Editing an antibody Fv against a Herbaspirillum DUF2513 protein

A loop methionine stands out on this DUF2513 domain-containing protein from Herbaspirillum: both chains of the starting antibody Fv meet it. All structures and binding outcomes here are computed, and none has been measured.

Target: MKRDKALMGEILKQLASFGTLYGDVEKIQSALPGQVAPEVILHHLRLLYDRGLAAVDMHNFWRVTDQGYDALEAGGDLFSKHDAPPPGHRGIDN

Starting Fv: VH: QVQLVQSGAEVKKPGASVKVSCKAFGYNFDAGSIHWVRQAPGQGLEWVGWIIPLLGLTRYAQKFQGRVTMTRDTSISTAYMELSRLRSDDTAVYYCARIGGSKGKSGYLYWGQGTMVTVSS VL: DIQMTQSPSSVSASVGDRVTIACQASQSVGNYLNWYQQRPGKAPQLLIYKASSLQSGVPSRFSGSGSGTDFTLTINSLQPEDFATYYCQQDFGITITFGGGTKLEIK

Structure prediction before any mutation:
């Protein structure tokens, strides 16, 4: 499955727009323009996780990380050289 | 419809390992965590651990740390639990279960049929 | 780990009775408390999630209440199919714990 950089940015924006609420895949799908299949959303959520921009908990709820907010505040450049460390050191919430 | 189907019963000797499979049907396997819960004969439910299939990330109950490994194969929508250095008190039914993932629901809505693992000399 | 204490461990009751089962957490779990029914030889079935939300298809005679550390499962007008073992379970933390169970038997 291809990487869609615009979709990565849009998913991250939608997650941030949920405020203090977490997003599941269904909520993300409903917030995106058009019809995006759940497997496409999951692929891009994994890519956001790989960059340290999003995290998920055991309830399958996604949130924006602090690094994800930094990326959004910097105009949505998800591919900045100031990216977070590999997600193996973070990405699981309680 | 969502269904979890587990591998068949196993009889093992102390010191051996067992690997139980859990095949998922009727939903996107990568969308939700799979949990493993066991029940010794006549006893209560005991959580063993979970895996997030999308990421391959795991968490184990402390008492199983170092003896349990949870893996998955997303190409066949299957989760695995392997328990090593078996002892007689590992004799139990092992269940896989899925947390309900849509519309803010929680709890183990879907359960496999269970796999009896008997450890005896 | 968050410990879950269930009481009573068993209860005898008649068809038509009202039964309450208590569950206490060692620290606050908010509303992250689930209830299961298990019949002999079967996998557990979800009855109540998030302390008080009734799972689809579960009869309305079942209800859950409480938050924080103290929770109750109530069965109104007990039916023959309700004789089973009941478990509470917290899913607040990154680890999961179950109560010890309550066996509901016919008097």

HC and LC mark the binder's heavy and light chains, each numbered sequentially. The methionine, target Met58, lies against HC Trp50 and LC Ile96, and its backbone hydrogen-bonds to HC Ser33. Each mutant is compared with the baseline, the best design so far.

Mutant 1. Which direction does binding move with HC p.Asn28Arg? Result: Downward, by prediction. In CDR-H1, the asparagine grazes target Pro38, Glu39 and Leu42, whereas the arginine mutant cannot be placed reliably. A nearby glutamate is apparently not enough to make a positive charge useful. The starting design remains the baseline.

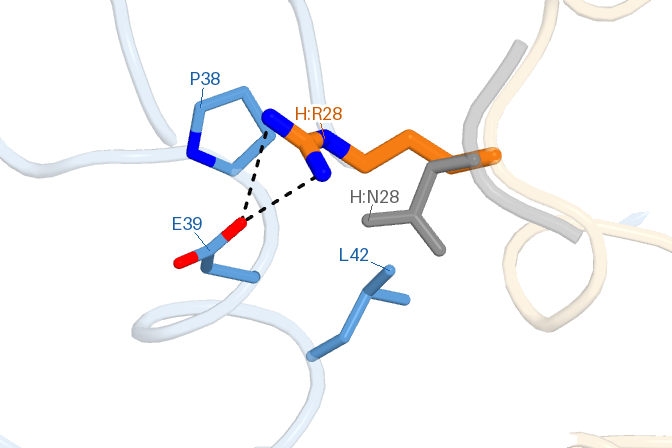
HC p.Asn28Arg, with the old side chain gray, the new one orange, and target Pro38, Glu39 and Leu42 blue. Here and below, any dashes link polar atoms that lie close in one sampled model; some don't hold up in repeat predictions, and the text doesn't count them.

Mutant 2. Might LC p.Ile94Phe make this a weaker binder? Result: Yes, a far weaker one is predicted. The CDR-L3 isoleucine rests against target Asn94 and makes a backbone hydrogen bond to it. With phenylalanine, no dependable binding arrangement emerges, suggesting that a bulky aromatic ring suits this spot poorly.

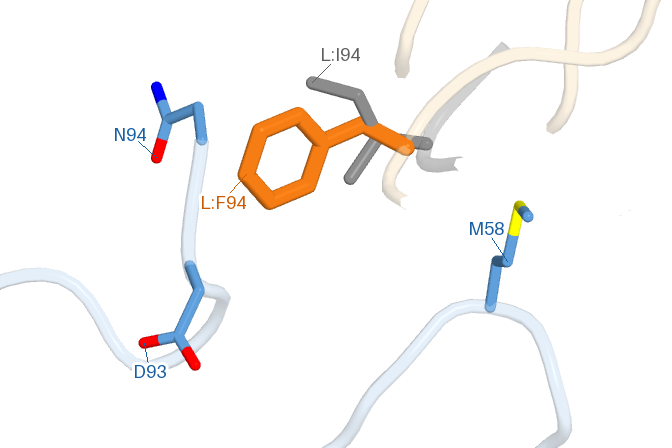
LC p.Ile94Phe with target Met58, Asp93 and Asn94.

Mutant 3. Does HC p.Lys103Leu compromise recognition of the target? Result: Yes, predicted recognition is severely compromised. The CDR-H3 lysine lightly contacts target Asp24 and Glu26. The mutant's placement is uncertain, but leucine offers these acidic residues neither charge nor side-chain hydrogen bonds, which may explain the loss.

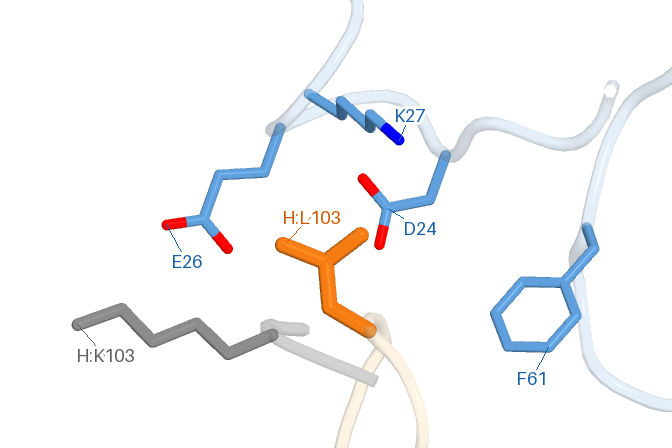
HC p.Lys103Leu with target Asp24, Glu26, Lys27 and Phe61.

Mutant 4. Which way does binding move with HC p.Leu55Tyr? Result: Sharply downward, as modelled. This CDR-H2 leucine nestles against Arg46 and Tyr49 on a target helix. Tyrosine yields no trustworthy complex, perhaps because its longer, rigid ring cannot fit where leucine sits.

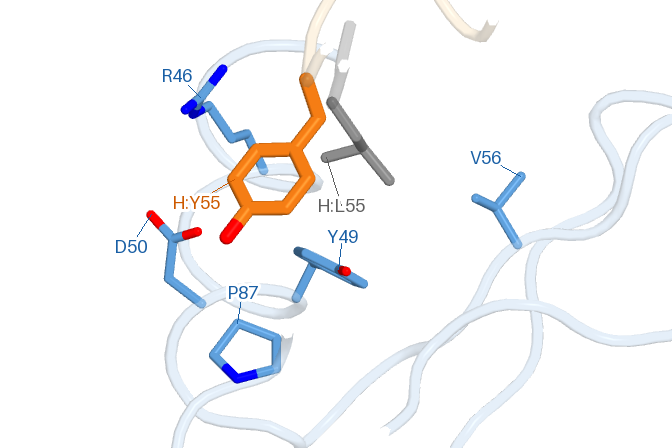
HC p.Leu55Tyr laid onto the earlier design's pose, with target Arg46, Tyr49, Asp50 and Val56.

Mutant 5. Could you tell me whether HC p.Gly101Arg weakens the binder? Result: Yes, it is predicted to be weaker. The CDR-H3 glycine just reaches target Asp24. Arginine could in principle pair with an acid, but the mutant has no reliable placement. The loop may need glycine's small size or flexibility.

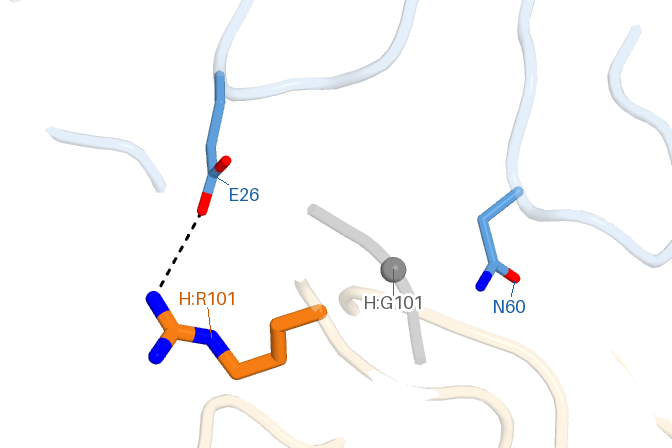
HC p.Gly101Arg with target Glu26 and Asn60.

Mutant 6. Does HC p.Leu57His compromise recognition? Result: Yes, computed recognition suffers greatly. The CDR-H2 leucine lies against target Tyr49, and with histidine the docking becomes uncertain. A polar ring probably replaces that hydrophobic contact poorly.

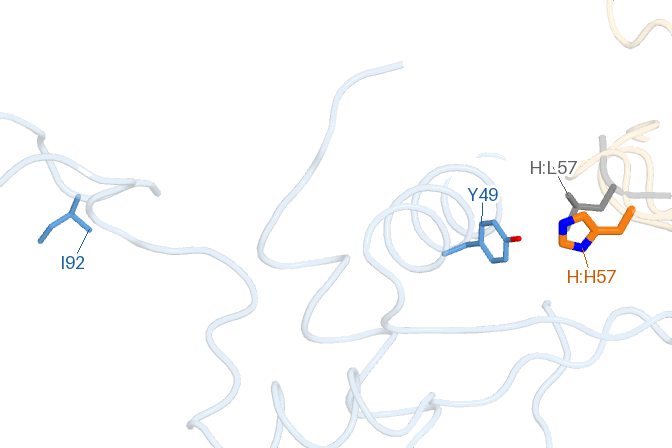
HC p.Leu57His with target Tyr49 and Ile92.

Mutant 7. Where does binding go with HC p.Gly104Leu? Result: Downward, in the prediction. This CDR-H3 glycine skims target Asp24 and Phe61. The leucine mutant settles into no convincing arrangement, possibly because the added side chain crowds the loop or restricts its shape.

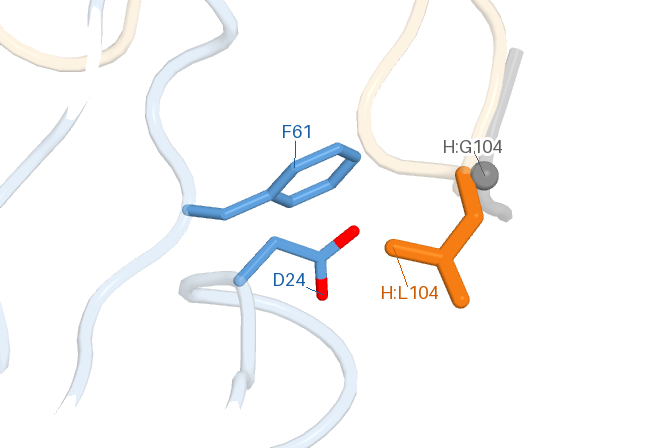
HC p.Gly104Leu with target Asp24 and Phe61.

Mutant 8. Would HC p.Gly32Leu make this a weaker binder? Result: Yes, weaker binding is expected. The CDR-H1 glycine has only a glancing contact with target Asn60. Leucine cannot be positioned with confidence, and its hydrocarbon side chain may be a poor neighbour for that polar amide.

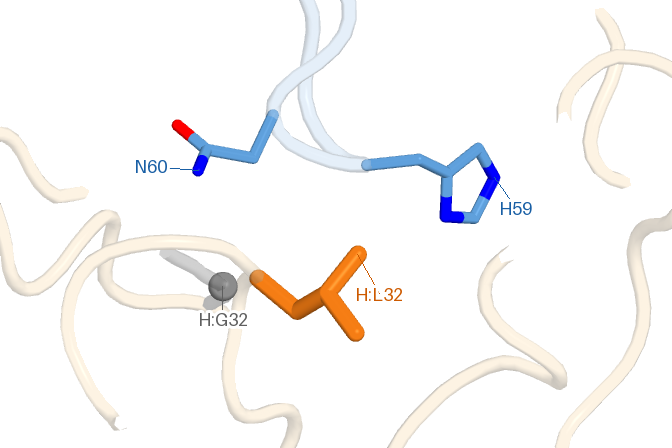
HC p.Gly32Leu with target His59 and Asn60.

Mutant 9. Does HC p.Ile52Leu impair recognition of the target? Result: Yes, modelled recognition is impaired. The CDR-H2 isoleucine presses against Val56 on a target strand, while the mutant's binding geometry is unresolved. Since the two side chains are isomers, the position of the branch seems to matter.

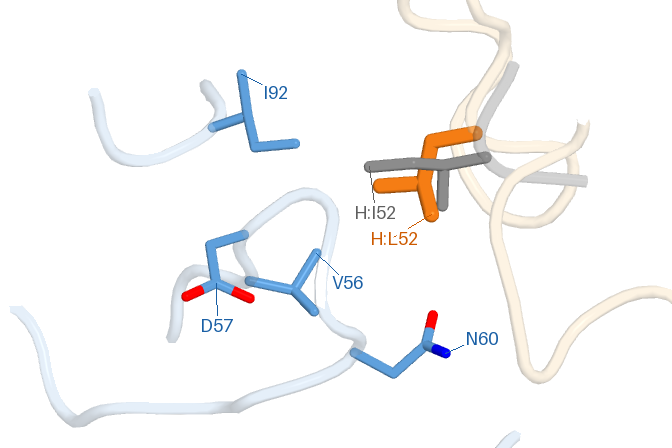
HC p.Ile52Leu with target Val56, Asp57, Asn60 and Ile92.

Mutant 10. Which direction does binding move with LC p.Ile94Asp? Result: Upward, by prediction, and the edit enters the baseline. Isoleucine's packing and backbone hydrogen bond with target Asn94 give way to a faint contact between aspartate and target Met58. These contacts do not explain the gain, though the contrast with phenylalanine suggests that a small, polar side chain suits the position.

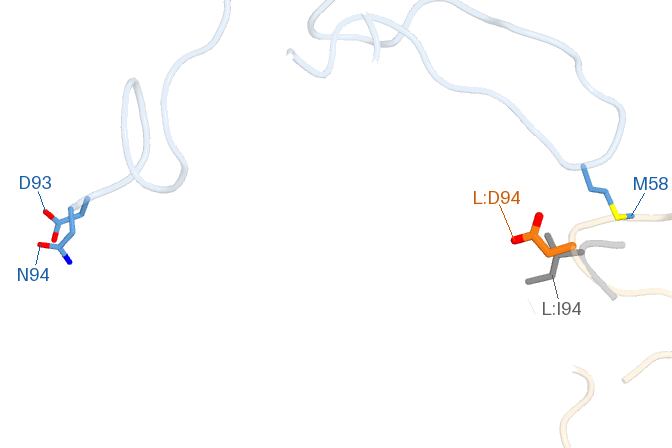
LC p.Ile94Asp with target Met58, Asp93 and Asn94.

Mutant 11. Might HC p.Asn28Trp weaken the binder? Result: Not weaker, just about equivalent as computed, so asparagine stays. In the current baseline it rests on target Leu42, while tryptophan only brushes target Pro38 and Leu42. The large ring appears to find little extra surface to cover.

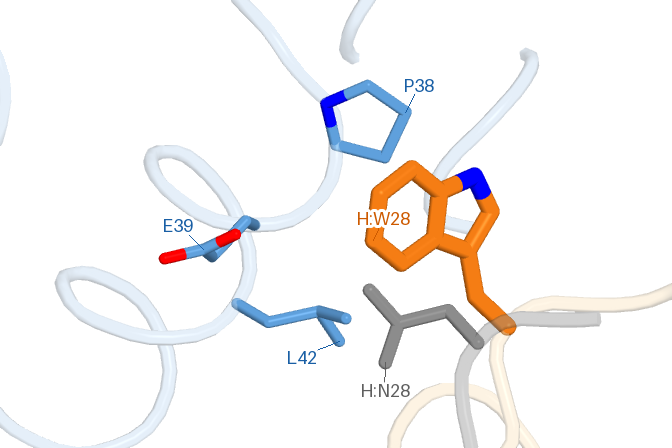
HC p.Asn28Trp with target Pro38, Glu39 and Leu42.

Mutant 12. Does HC p.Leu55Tyr compromise recognition with LC Asp94 in place? Result: Yes, predicted recognition again falls steeply. Leucine still lies against target Arg46 and Tyr49, and tyrosine again leaves the complex uncertain. The same loss in two backgrounds points to a local problem of fit.

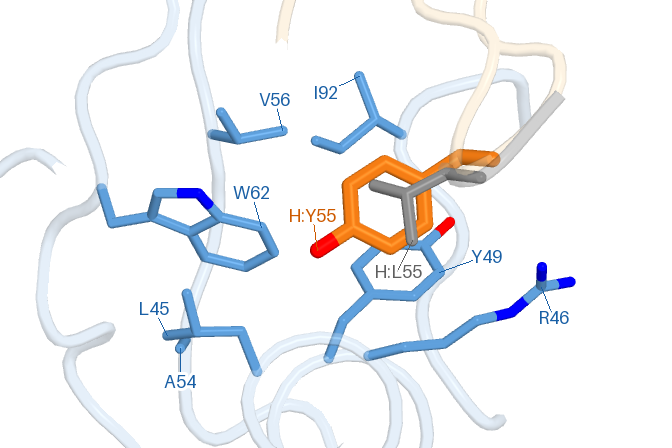
HC p.Leu55Tyr with target residues including Arg46, Tyr49, Val56 and Trp62.

Mutant 13. Which way does binding move with HC p.Lys103His? Result: Nowhere; the prediction stays roughly flat, and lysine is kept. The baseline lysine leans on target Tyr22. Histidine instead makes a backbone hydrogen bond to target Asp24, hydrogen-bonds to target Glu26 and lies against target Lys27. Read alongside leucine, this suggests that polarity matters more here than a full positive charge.

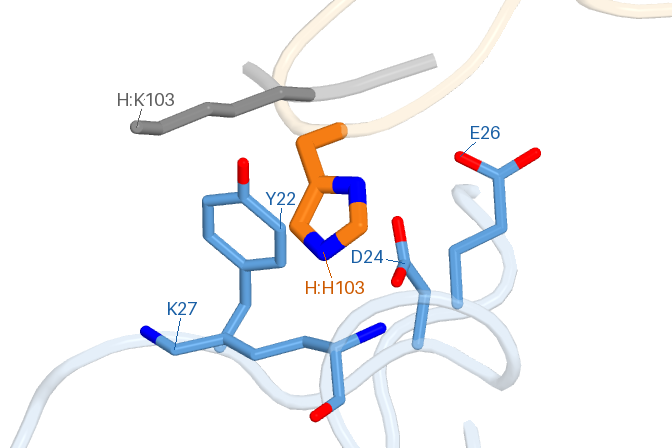
HC p.Lys103His with target Tyr22, Asp24, Glu26 and Lys27.

Mutant 14. Could you tell me if HC p.Ile52Val makes a weaker binder? Result: Yes, a weaker one as modelled. Isoleucine sits firmly on target Val56, but valine, a carbon shorter, only skims target Val56 and Asp57. HC Leu54 also loses its packing with target Arg46, as does LC Tyr32 with target His59. A new hydrogen bond from HC His35 to the backbone of target Met58 apparently cannot compensate.

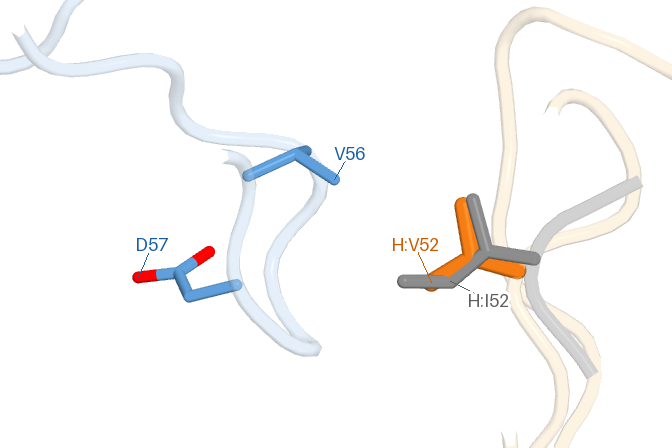
HC p.Ile52Val with target Val56 and Asp57.

Mutant 15. Does HC p.Gly32His compromise recognition? Result: No, predicted recognition improves, and the edit joins LC Asp94 in the baseline. Histidine, like glycine, only grazes target Asn60, so the contacts leave the gain unexplained. Because leucine does worse here, polarity or ring shape may count for more than added bulk.

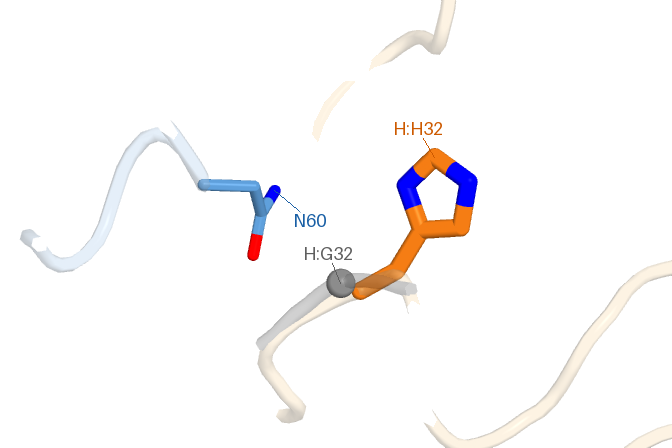
HC p.Gly32His with target Asn60.

Mutant 16. Where does binding go with HC p.Asn28Thr? Result: Upward, as computed, and threonine is carried forward. Both side chains lightly contact target Pro38, Glu39 and Leu42, but elsewhere HC Lys103 gains a backbone hydrogen bond to target Asp24. The benefit may be indirect, with compact threonine seating the loops better than asparagine, arginine or tryptophan does.

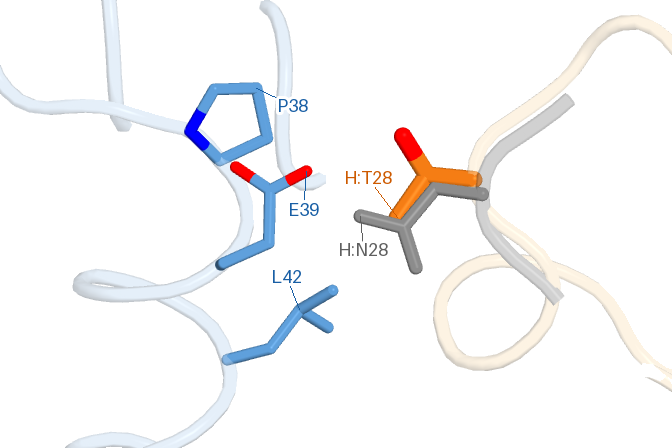
HC p.Asn28Thr with target Pro38, Glu39 and Leu42.

Mutant 17. Would LC p.Gly93Val make this a weaker binder? Result: Not weaker, but about equal in predicted binding, so glycine stays. Either residue at this CDR-L3 position scarcely reaches target Met58. HC Ser33 and HC Ile99 gain packing against that methionine, yet the extra contacts bring no clear advantage.

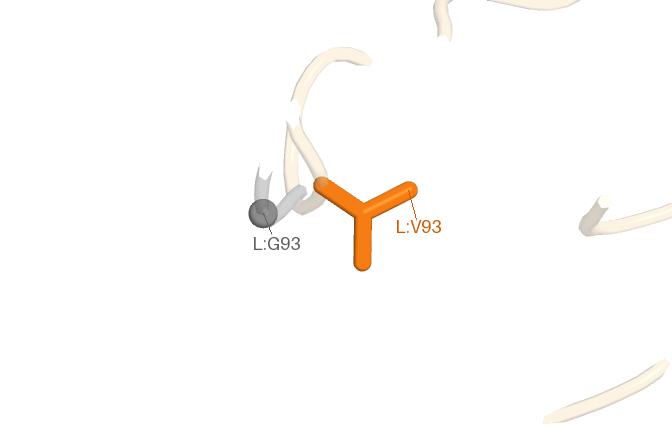
LC p.Gly93Val, with no target residue near enough to be drawn.

The best design overall is mutant 16, which carries HC p.Asn28Thr + HC p.Gly32His + LC p.Ile94Asp. It is predicted to bind far better than the starting Fv, and its interface is modelled with confidence.

Final Fv: VH: QVQLVQSGAEVKKPGASVKVSCKAFGYTFDAHSIHWVRQAPGQGLEWVGWIIPLLGLTRYAQKFQGRVTMTRDTSISTAYMELSRLRSDDTAVYYCARIGGSKGKSGYLYWGQGTMVTVSS VL: DIQMTQSPSSVSASVGDRVTIACQASQSVGNYLNWYQQRPGKAPQLLIYKASSLQSGVPSRFSGSGSGTDFTLTINSLQPEDFATYYCQQDFGDTITFGGGTKLEIK

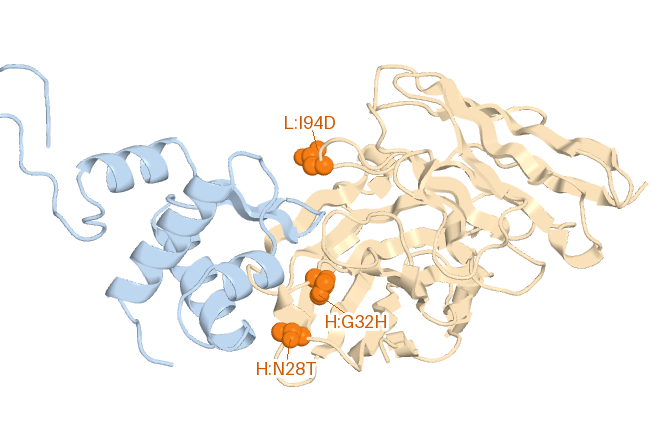
The whole final complex, with the target pale blue, the binder pale orange and the side chains that differ from the start as orange spheres.

What does this target want from a binder? The predictions favor a grip by both chains on its methionine loop. HC His35, HC Trp50 and LC Ile96 surround target Met58, while HC Ile99, LC Tyr32 and LC Asp91 meet target His59. HC Ser33 adds hydrogen bonds to target Met58 and Asn60. No mutant alters these binder positions, so their importance is inferred from structure alone.

Beside that loop, the predictions favor precisely shaped aliphatic side chains in CDR-H2: HC Ile52 on target Val56, HC Leu54 on target Leu42, Arg46 and Trp62, and HC Leu55 on target Arg46 and Tyr49. Leucine is also preferred to histidine at HC 57, although its packing with target Tyr49 is not evident in the final complex. The acidic patch at target Asp24 and Glu26 appears to suit a polar CDR-H3, with HC Ser102, lysine or histidine at HC 103, and glycines at HC 101 and 104.

The predicted gains come from the lightly contacting rim: threonine at HC 28, histidine at HC 32 and aspartate at LC 94. The predictions argue against reshaping the CDR-H2 side chains, even conservatively, or putting large residues in place of those CDR-H3 glycines. They also disfavor arginine at HC 28, leucine at HC 32 or 103, and phenylalanine at LC 94.